Target, a MoaD/ThiS family protein from Bacillota: MQVKIKVYPPPFIKADALDQDNFIEIDEGGTLRQIYQKLKIPLFLSPFIYSTVNYKKTNLDTSLKKGDIVSFISFMSGG

Starting antibody Fv: VH: EVQLQESGPGLVKPSETLSLTCTVSGDSVTRNAWNWIRQPPGRALEWMGYISYDGDTLYSLSLRSRITISRDTSKNQYSLRLSSVTAADTAMYYCALFTRRRLTFAYWGQGTTVTVSS VL: DIVLTQSPSSLSASVGDRVTITCRASESLDEILRKFNHWFQQKPGKAPKLLIYLTSKLDSGVPSRFSGSGSGTDFTLTISSLQPEDFATYYCQQGGDTSLTFGQGTKLEIK

Computed backbone of the complex, before any changes:
Amino acid sequence: MQVKIKVYPPPFIKADALDQDNFIEIDEGGTLRQIYQKLKIPLFLSPFIYSTVNYKKTNLDTSLKKGDIVSFISFMSGG
Amino acid sequence: EVQLQESGPGLVKPSETLSLTCTVSGDSVTRNAWNWIRQPPGRALEWMGYISYDGDTLYSLSLRSRITISRDTSKNQYSLRLSSVTAADTAMYYCALFTRRRLTFAYWGQGTTVTVSS
Amino acid sequence: DIVLTQSPSSLSASVGDRVTITCRASESLDEILRKFNHWFQQKPGKAPKLLIYLTSKLDSGVPSRFSGSGSGTDFTLTISSLQPEDFATYYCQQGGDTSLTFGQGTKLEIK
């Protein structure tokens, strides 16, 4: 079973896995960790990327459901 | 200045669980990732996994079935548990801090040797 | 997962020599990952010490004779004029999609 998730990707990646309306399909019971993987965002960056589900900071292994909104708010500016 | 210090038993019997604690002190930032890295005698460094300041974990694929990293924020400590150990788990174990500015292991503990032997 | 192969595995050199150590990442290295390559120095009985981060940035307190560079999946550490205190084992380290990987190490001995 596939569910659709709306995703606002981080600006430093090419989000080829998103459709034209910023949706991605994941398996039922899929997690935020799987969104990272499908977008090809390296998981070791996750401590430094502020990611939310429905505008709340959410652990990587929390399950997503149809209609959830995932946002990546932090950045990787040079340092 | 951030300092990391490993502690725990230096000898563990085969099939038992290896447990280590890293005590963190200094002016550390709470946005980083807290790592365990090991080095068998005469061998290369092997990253084992980390726990993020917010509790998320990432484990190496080879160890994922046996490893747990946890954190006690009230004590400013984090810990390693590695179950079902064998002689192959004999190594120097390091705690290490992965920082936002470097995006790598910027600070290391001095390391602690763990020997797996009956 | 990413495989890092360092070359050479060991070498001997004289004080004052220019030394270059290479690290090659596997062909699966995505473009976003290429900058997350780092170099560490480890002396016997000591913890590793960060030398170079993000391919070419020199860590604080590291002598300027150390430098790093990278192109594609190939990364180098250069010591421009080898000093007696530079004999050690050198490790490259690469960030991957789901893992963090060290090379097998390069042992540098002074003749």

The site centres on a hydrophobic stretch of the target, Pro42 to Phe48, with Phe75 and Met76 alongside and polar residues such as Arg33, Gln37, Lys40, Lys57 and Asn59 around it. Binder residues are marked HC (heavy chain) or LC (light chain), and unmarked residues belong to the target. Numbering is sequential along each chain and follows no antibody scheme. All structures and binding outcomes here are computed predictions, not measurements. Each round edits the best design so far, called the parent sequence.

Round 1. The verdict on HC Y50I/T57S is reduced predicted binding. HC Tyr50 lies against Phe44 and Pro47 and hydrogen-bonds to the Leu43 backbone, whereas isoleucine only grazes Pro47. HC Ser57 loses the backbone hydrogen bond that threonine makes to Arg33. Either loss could be responsible.

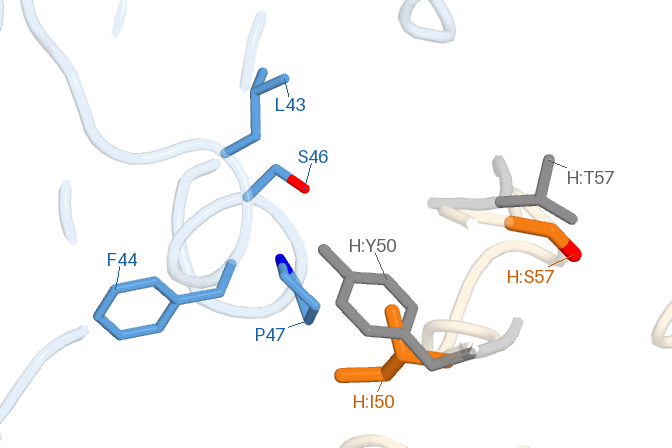
HC Y50I/T57S near target Leu43, Phe44 and Pro47, with old side chains gray, new ones orange and target residues blue. Here and below, any dashes link polar atoms that lie close in one sampled model; the text goes by what most predictions agree on, which may be fewer bonds.

Round 2. With HC D56T/T57N/L103A and LC L100Y, predicted binding comes out far weaker than for the parent sequence. The original residues reach both the rim (Arg33, Asn59, Leu60) and the hydrophobic centre (Phe44, Leu45, Phe48). The variant cannot be placed reliably on the target, so its contacts cannot be interpreted.

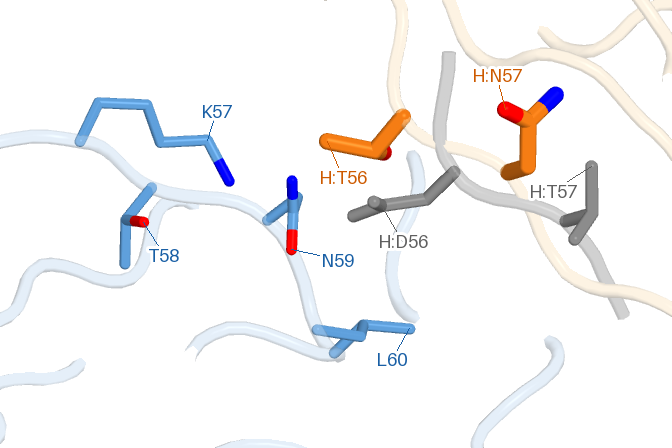
HC D56T/T57N beside target Lys57, Asn59 and Leu60.

Round 3. Annotation for HC T104A and LC I32T/G96D/D97Y: predicted to enhance affinity. LC Tyr97 keeps the backbone hydrogen bond to Leu43 and adds contact with Lys40 and Pro42, whose aliphatic carbons plausibly suit an aromatic ring. LC Thr32 retains Pro42 but leaves Phe12, LC Asp96 remains marginal, and HC Ala104 has no steady contact. All four edits carry forward.

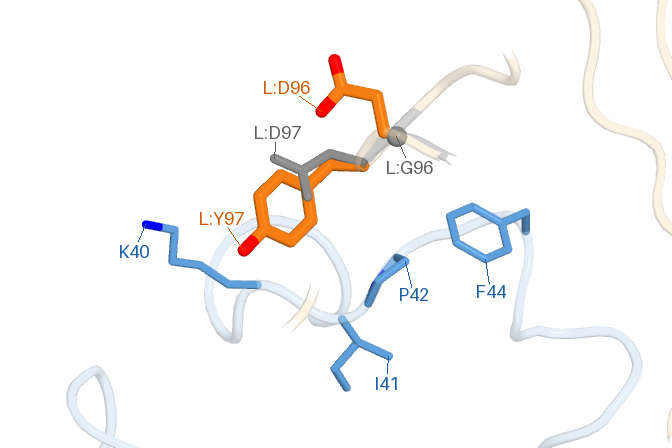
LC G96D/D97Y with target Lys40, Pro42 and Phe44.

Round 4. Next comes HC D54Y/T99V, and modelled binding worsens. HC Tyr54 still rests against Lys57 but cannot form the aspartate's salt bridge, and neighbouring HC Tyr53 comes away from Pro47. HC position 99 only brushes Phe48 with either side chain, so the lost charge pair is the likelier cause.

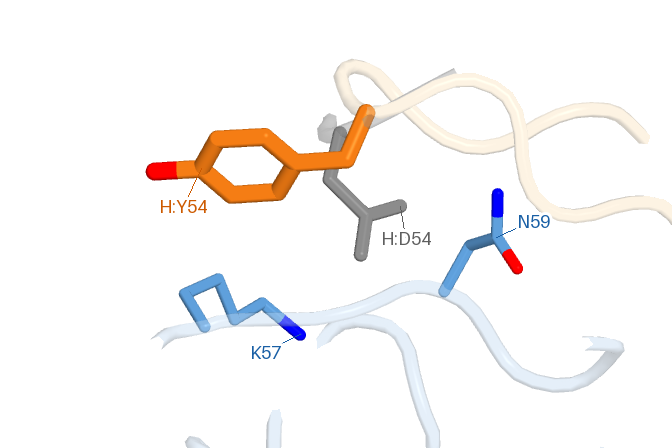
HC D54Y next to target Lys57 and Asn59.

Round 5. Carrying HC N32L/F98K and LC G95L/D96T, the binder is predicted to bind far worse than the parent sequence. HC Lys98 puts a charged side chain against Phe44 and Phe48, probably a poor exchange for an aromatic ring. HC Leu32 loses Phe48, and LC Thr96 stays peripheral. LC Leu95 adds contact with Pro42, Phe44 and Leu45, but may crowd its neighbours: LC Leu33 loses Pro42 and LC Phe36 loses Phe44.

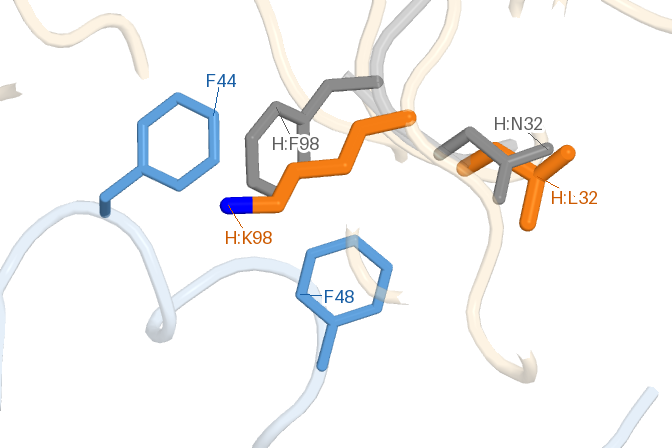
HC N32L/F98K with target Phe44 and Phe48.

Round 6. HC Y53R/D56H/R100L with LC Y97W yields a binder expected to grip the target far less firmly. HC His56 gives up the aspartate's hydrogen bond to the Leu60 backbone, and HC Arg53 trades contact with Pro47 and Lys57 for a bond to the Pro47 backbone. HC Leu100 shifts from Phe75 to Met76 and Ser77, while LC Trp97 adds Ile41. HC Tyr50 and HC Phe98 both lose Phe44, so the damage may be widespread.

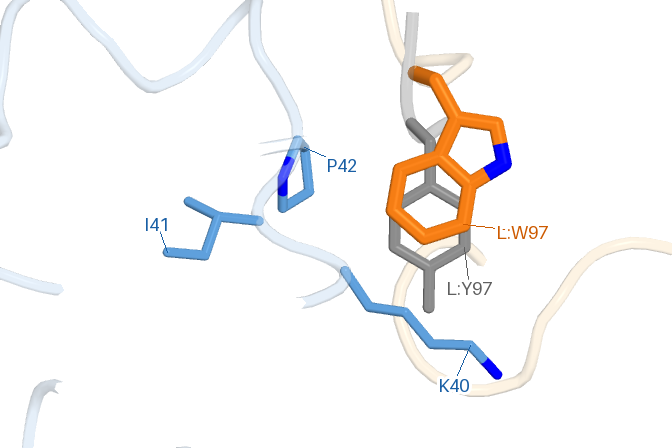
LC Y97W beside target Lys40, Ile41 and Pro42.

Round 7. The verdict on LC Y97D is sharply reduced predicted binding. Aspartate preserves the backbone bond to Leu43 but no longer covers Lys40 and Pro42, and HC Asp56 also lets go of Asn59 and Leu60. This single reversion isolates the tyrosine and suggests that it contributes substantially to the round 3 gain.

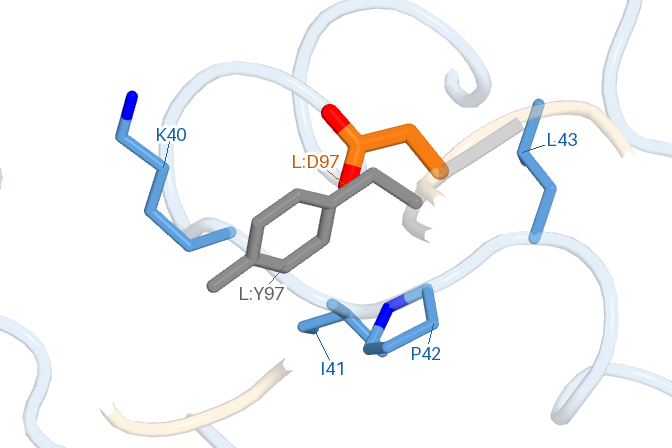
LC Y97D along target Lys40 to Leu43.

Round 8. With LC L100Y, computed binding comes out weaker than for the parent sequence. Both side chains sit against Phe44, and LC Leu33 and LC Tyr97 even gain contacts. The contacts do not explain the decline, though the larger, more polar tyrosine may fit less comfortably here.

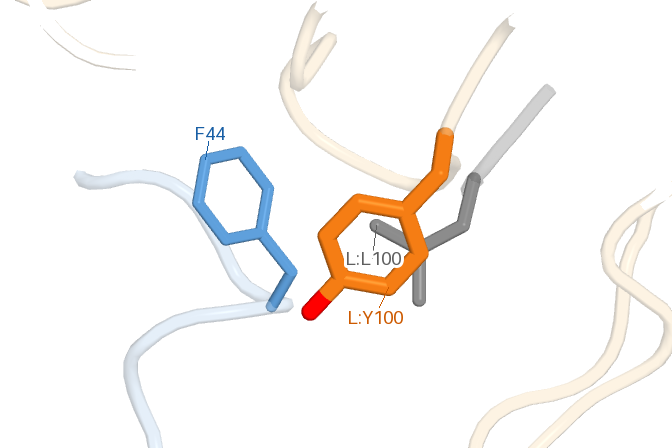
LC L100Y against target Phe44.

Round 9. Annotation for HC D56G/R100S/L103R and LC L100Q: predicted to reduce affinity greatly. HC Gly56 loses the hold on Leu60, HC Ser100 no longer reaches Phe75, and HC Arg103 moves from Phe48 to Met76. LC Gln100 still meets Phe44. Replacing two leucines with polar side chains on a hydrophobic surface probably adds to the cost.

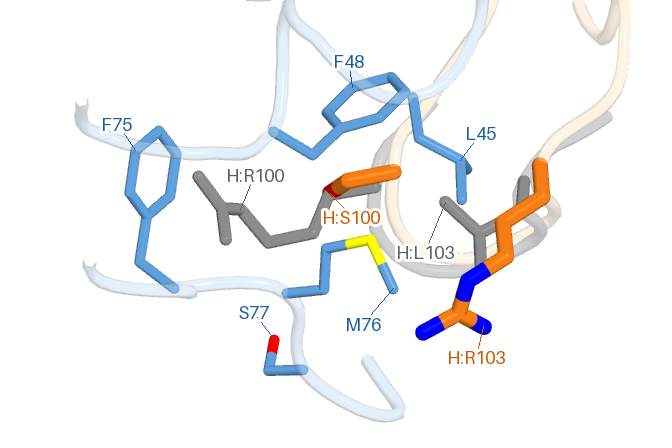
HC R100S/L103R near target Phe48, Phe75 and Met76.

Round 10. The edits here are HC S52P/L58G/R101E/L103F, and predicted binding worsens. HC Phe103 extends from Phe48 to Leu45 and Met76, HC Pro52 keeps Pro47, and HC position 101 stays out of contact. HC Gly58, however, has no side chain to cover Leu43, which LC Thr98 also loses. Uncovering that leucine may outweigh the gains.

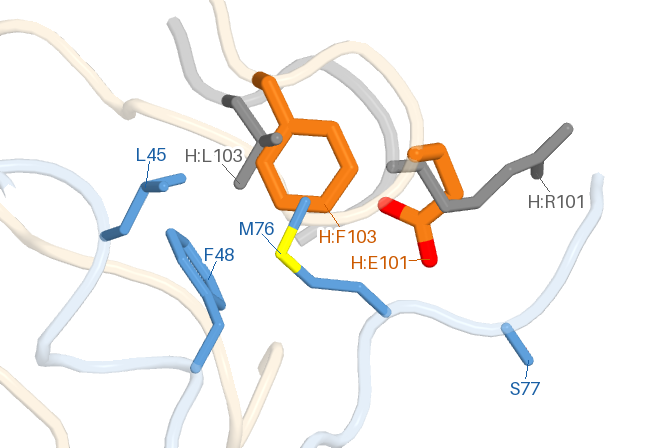
HC R101E/L103F with target Leu45, Phe48 and Met76.

Round 11. Carrying HC N32V, the binder is predicted to bind better than the parent sequence. Valine touches Phe48 less than asparagine does. Elsewhere, the HC Asp54 backbone gains a hydrogen bond to Asn59 and HC Tyr53 leaves Pro47. Direct contact does not explain the benefit, which may come from how the loops settle. The edit carries forward.

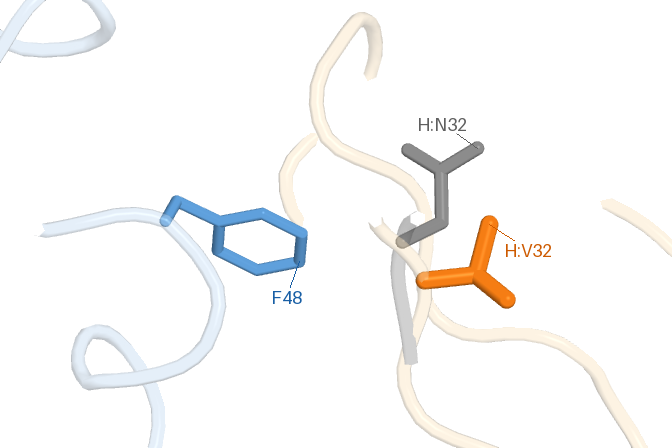
HC N32V beside target Phe48.

Round 12. LC Y97W yields a binder that, in the model, grips the target far less firmly than the parent sequence. Tryptophan keeps the tyrosine's contacts and adds Ile41 and a backbone bond to Phe44. Yet HC Phe98 loses Phe44, and HC Asp54 loses its bond to Asn59. The bigger ring may win local contact by shifting the rest of the interface.

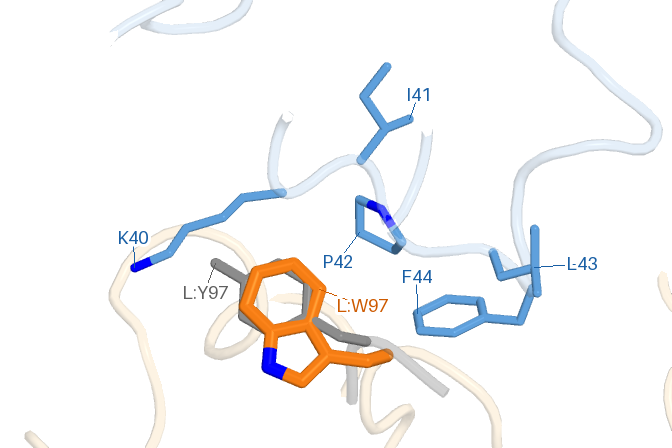
LC Y97W along target Lys40 to Phe44.

Round 13. The verdict on HC R100V/L103W is greatly reduced predicted binding. Both positions keep their partners: Phe48 for HC Val100, and Leu45, Phe48 and Met76 for HC Trp103. HC Tyr53 regains Pro47, while the bond from HC Asp54 to Asn59 disappears. These modest changes leave the size of the drop unexplained.

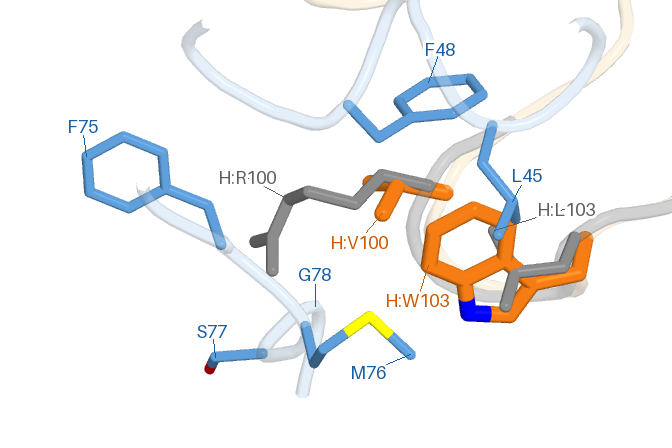
HC R100V/L103W among target Leu45, Phe48, Phe75 and Met76.

Round 14. With HC V32N/F98M/R100D and LC Y97D, modelled binding comes out far weaker than for the parent sequence. Two favorable edits are undone, and LC Asp97 leaves Lys40 and Pro42 despite making extra hydrogen bonds to the target backbone. HC Met98 loses Phe44, and HC Asp100 sets a carboxylate beside Phe48. The added bonds apparently cannot compensate.

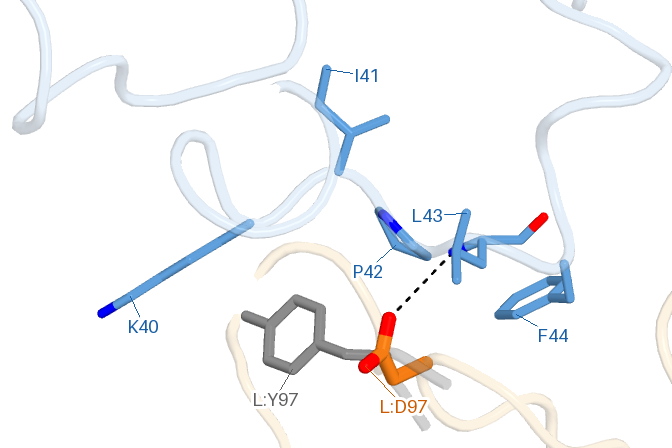
LC Y97D with target Lys40, Pro42, Leu43 and Phe44.

Round 15. Annotation for HC T30S/F98M and LC K35W/Y97D: strongly affinity-reducing in the prediction. HC position 30 and LC position 35 make no lasting contact before or after. HC Met98 again loses Phe44, and LC Asp97 again loses Lys40 and Pro42, which points toward the edits shared with round 14.

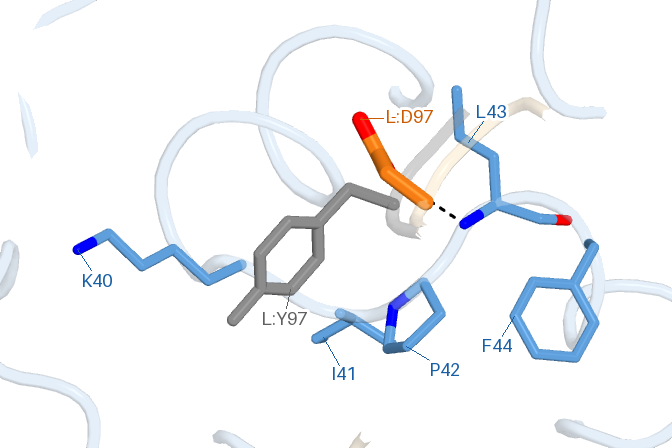
LC Y97D facing target Lys40 to Phe44.

Round 16. This round tests HC Y50H with LC T98E, and predicted binding improves. HC His50 gives up the bond to the Leu43 backbone but keeps a ring against Phe44 and Pro47, contacts that the isoleucine of round 1 largely loses. LC Glu98 retains Leu43 and reaches far enough to hydrogen-bond with Gln37. HC Leu58 and LC Leu33 close in on Phe44, and HC Arg100 bonds to the Phe75 backbone. Both edits carry forward, their separate shares unknown.

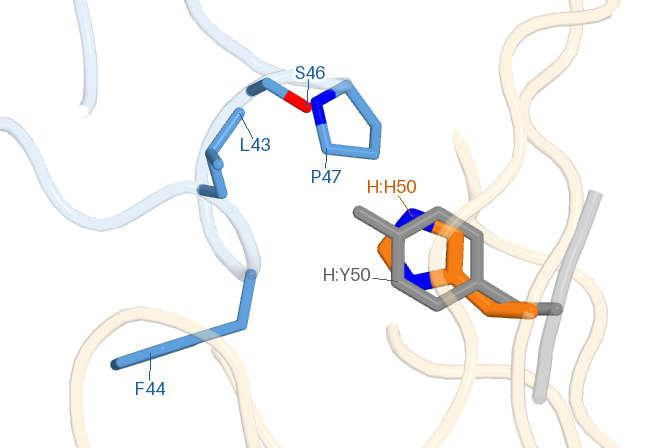
HC Y50H near target Leu43, Phe44 and Pro47.

Round 17. Carrying LC K35R, the binder is expected to bind much like the parent sequence. Lysine has no steady partner, and arginine keeps the charge while only skimming Gly78, consistent with a position at the edge of the site. The edit is not kept.

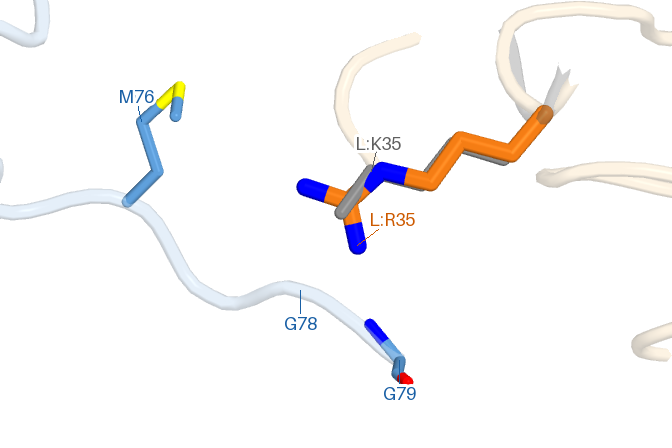
LC K35R near target Met76, Gly78 and Gly79.

Round 18. HC A33Q/D56P with LC T32D/L100G yields a binder predicted to grip the target far less firmly. HC Pro56 stays against Asn59 and Leu60 but forms none of the aspartate's hydrogen bonds. LC Gly100 nearly abandons Phe44, and LC Asp32 moves from Pro42 to Phe12. HC Gln33 gains Phe48 and a bond to the Phe44 backbone, but may displace HC His50, which loses Pro47.

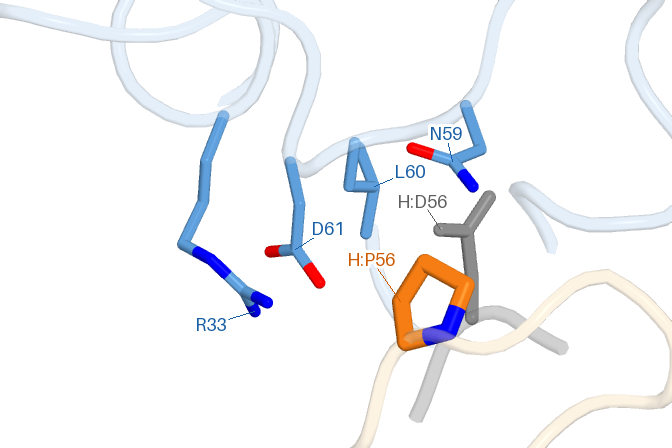
HC D56P with target Arg33, Asn59, Leu60 and Asp61.

The best design overall is the one from round 16: VH: EVQLQESGPGLVKPSETLSLTCTVSGDSVTRVAWNWIRQPPGRALEWMGHISYDGDTLYSLSLRSRITISRDTSKNQYSLRLSSVTAADTAMYYCALFTRRRLAFAYWGQGTTVTVSS VL: DIVLTQSPSSLSASVGDRVTITCRASESLDETLRKFNHWFQQKPGKAPKLLIYLTSKLDSGVPSRFSGSGSGTDFTLTISSLQPEDFATYYCQQGDYESLTFGQGTKLEIK

It carries HC N32V/Y50H/T104A and LC I32T/G96D/D97Y/T98E. Its interface is modelled with confidence, and its predicted binding is far better than that of the starting design.

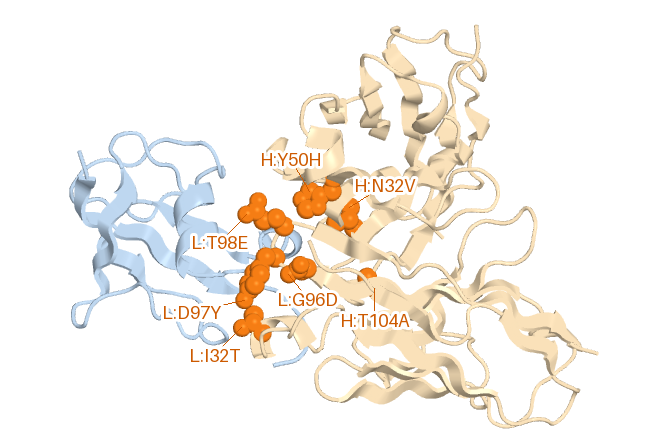
The final complex, with the target pale blue, the binder pale orange and side chains that differ from the start as orange spheres.

The predictions favor a binder that covers the target's hydrophobic stretch with closely fitting side chains. HC Phe98 spans Phe44 and Phe48, with leucines at HC 58, HC 103 and LC 100 around Leu43, Phe44 and Phe48. A ring at HC 50 appears to suit Phe44 and Pro47. Single edits give the clearest preferences: tyrosine over aspartate or tryptophan at LC 97, against Lys40 and Pro42; leucine over tyrosine at LC 100; and valine over asparagine at HC 32.

At the rim, the predictions favor specific polar partners, although the evidence comes from combined edits. HC Asp54 pairs with Lys57, HC Asp56 bonds to Asn59 and the Leu60 backbone, the HC Thr57 backbone meets Arg33, HC Arg100 reaches Phe75, and LC Glu98 bonds to Gln37.

Designs fare worse in the model when they break those polar links or put glycine or charged side chains in place of the central hydrophobic ones. Extra bulk also calls for caution, since a larger residue can touch more of this target and still lower predicted binding.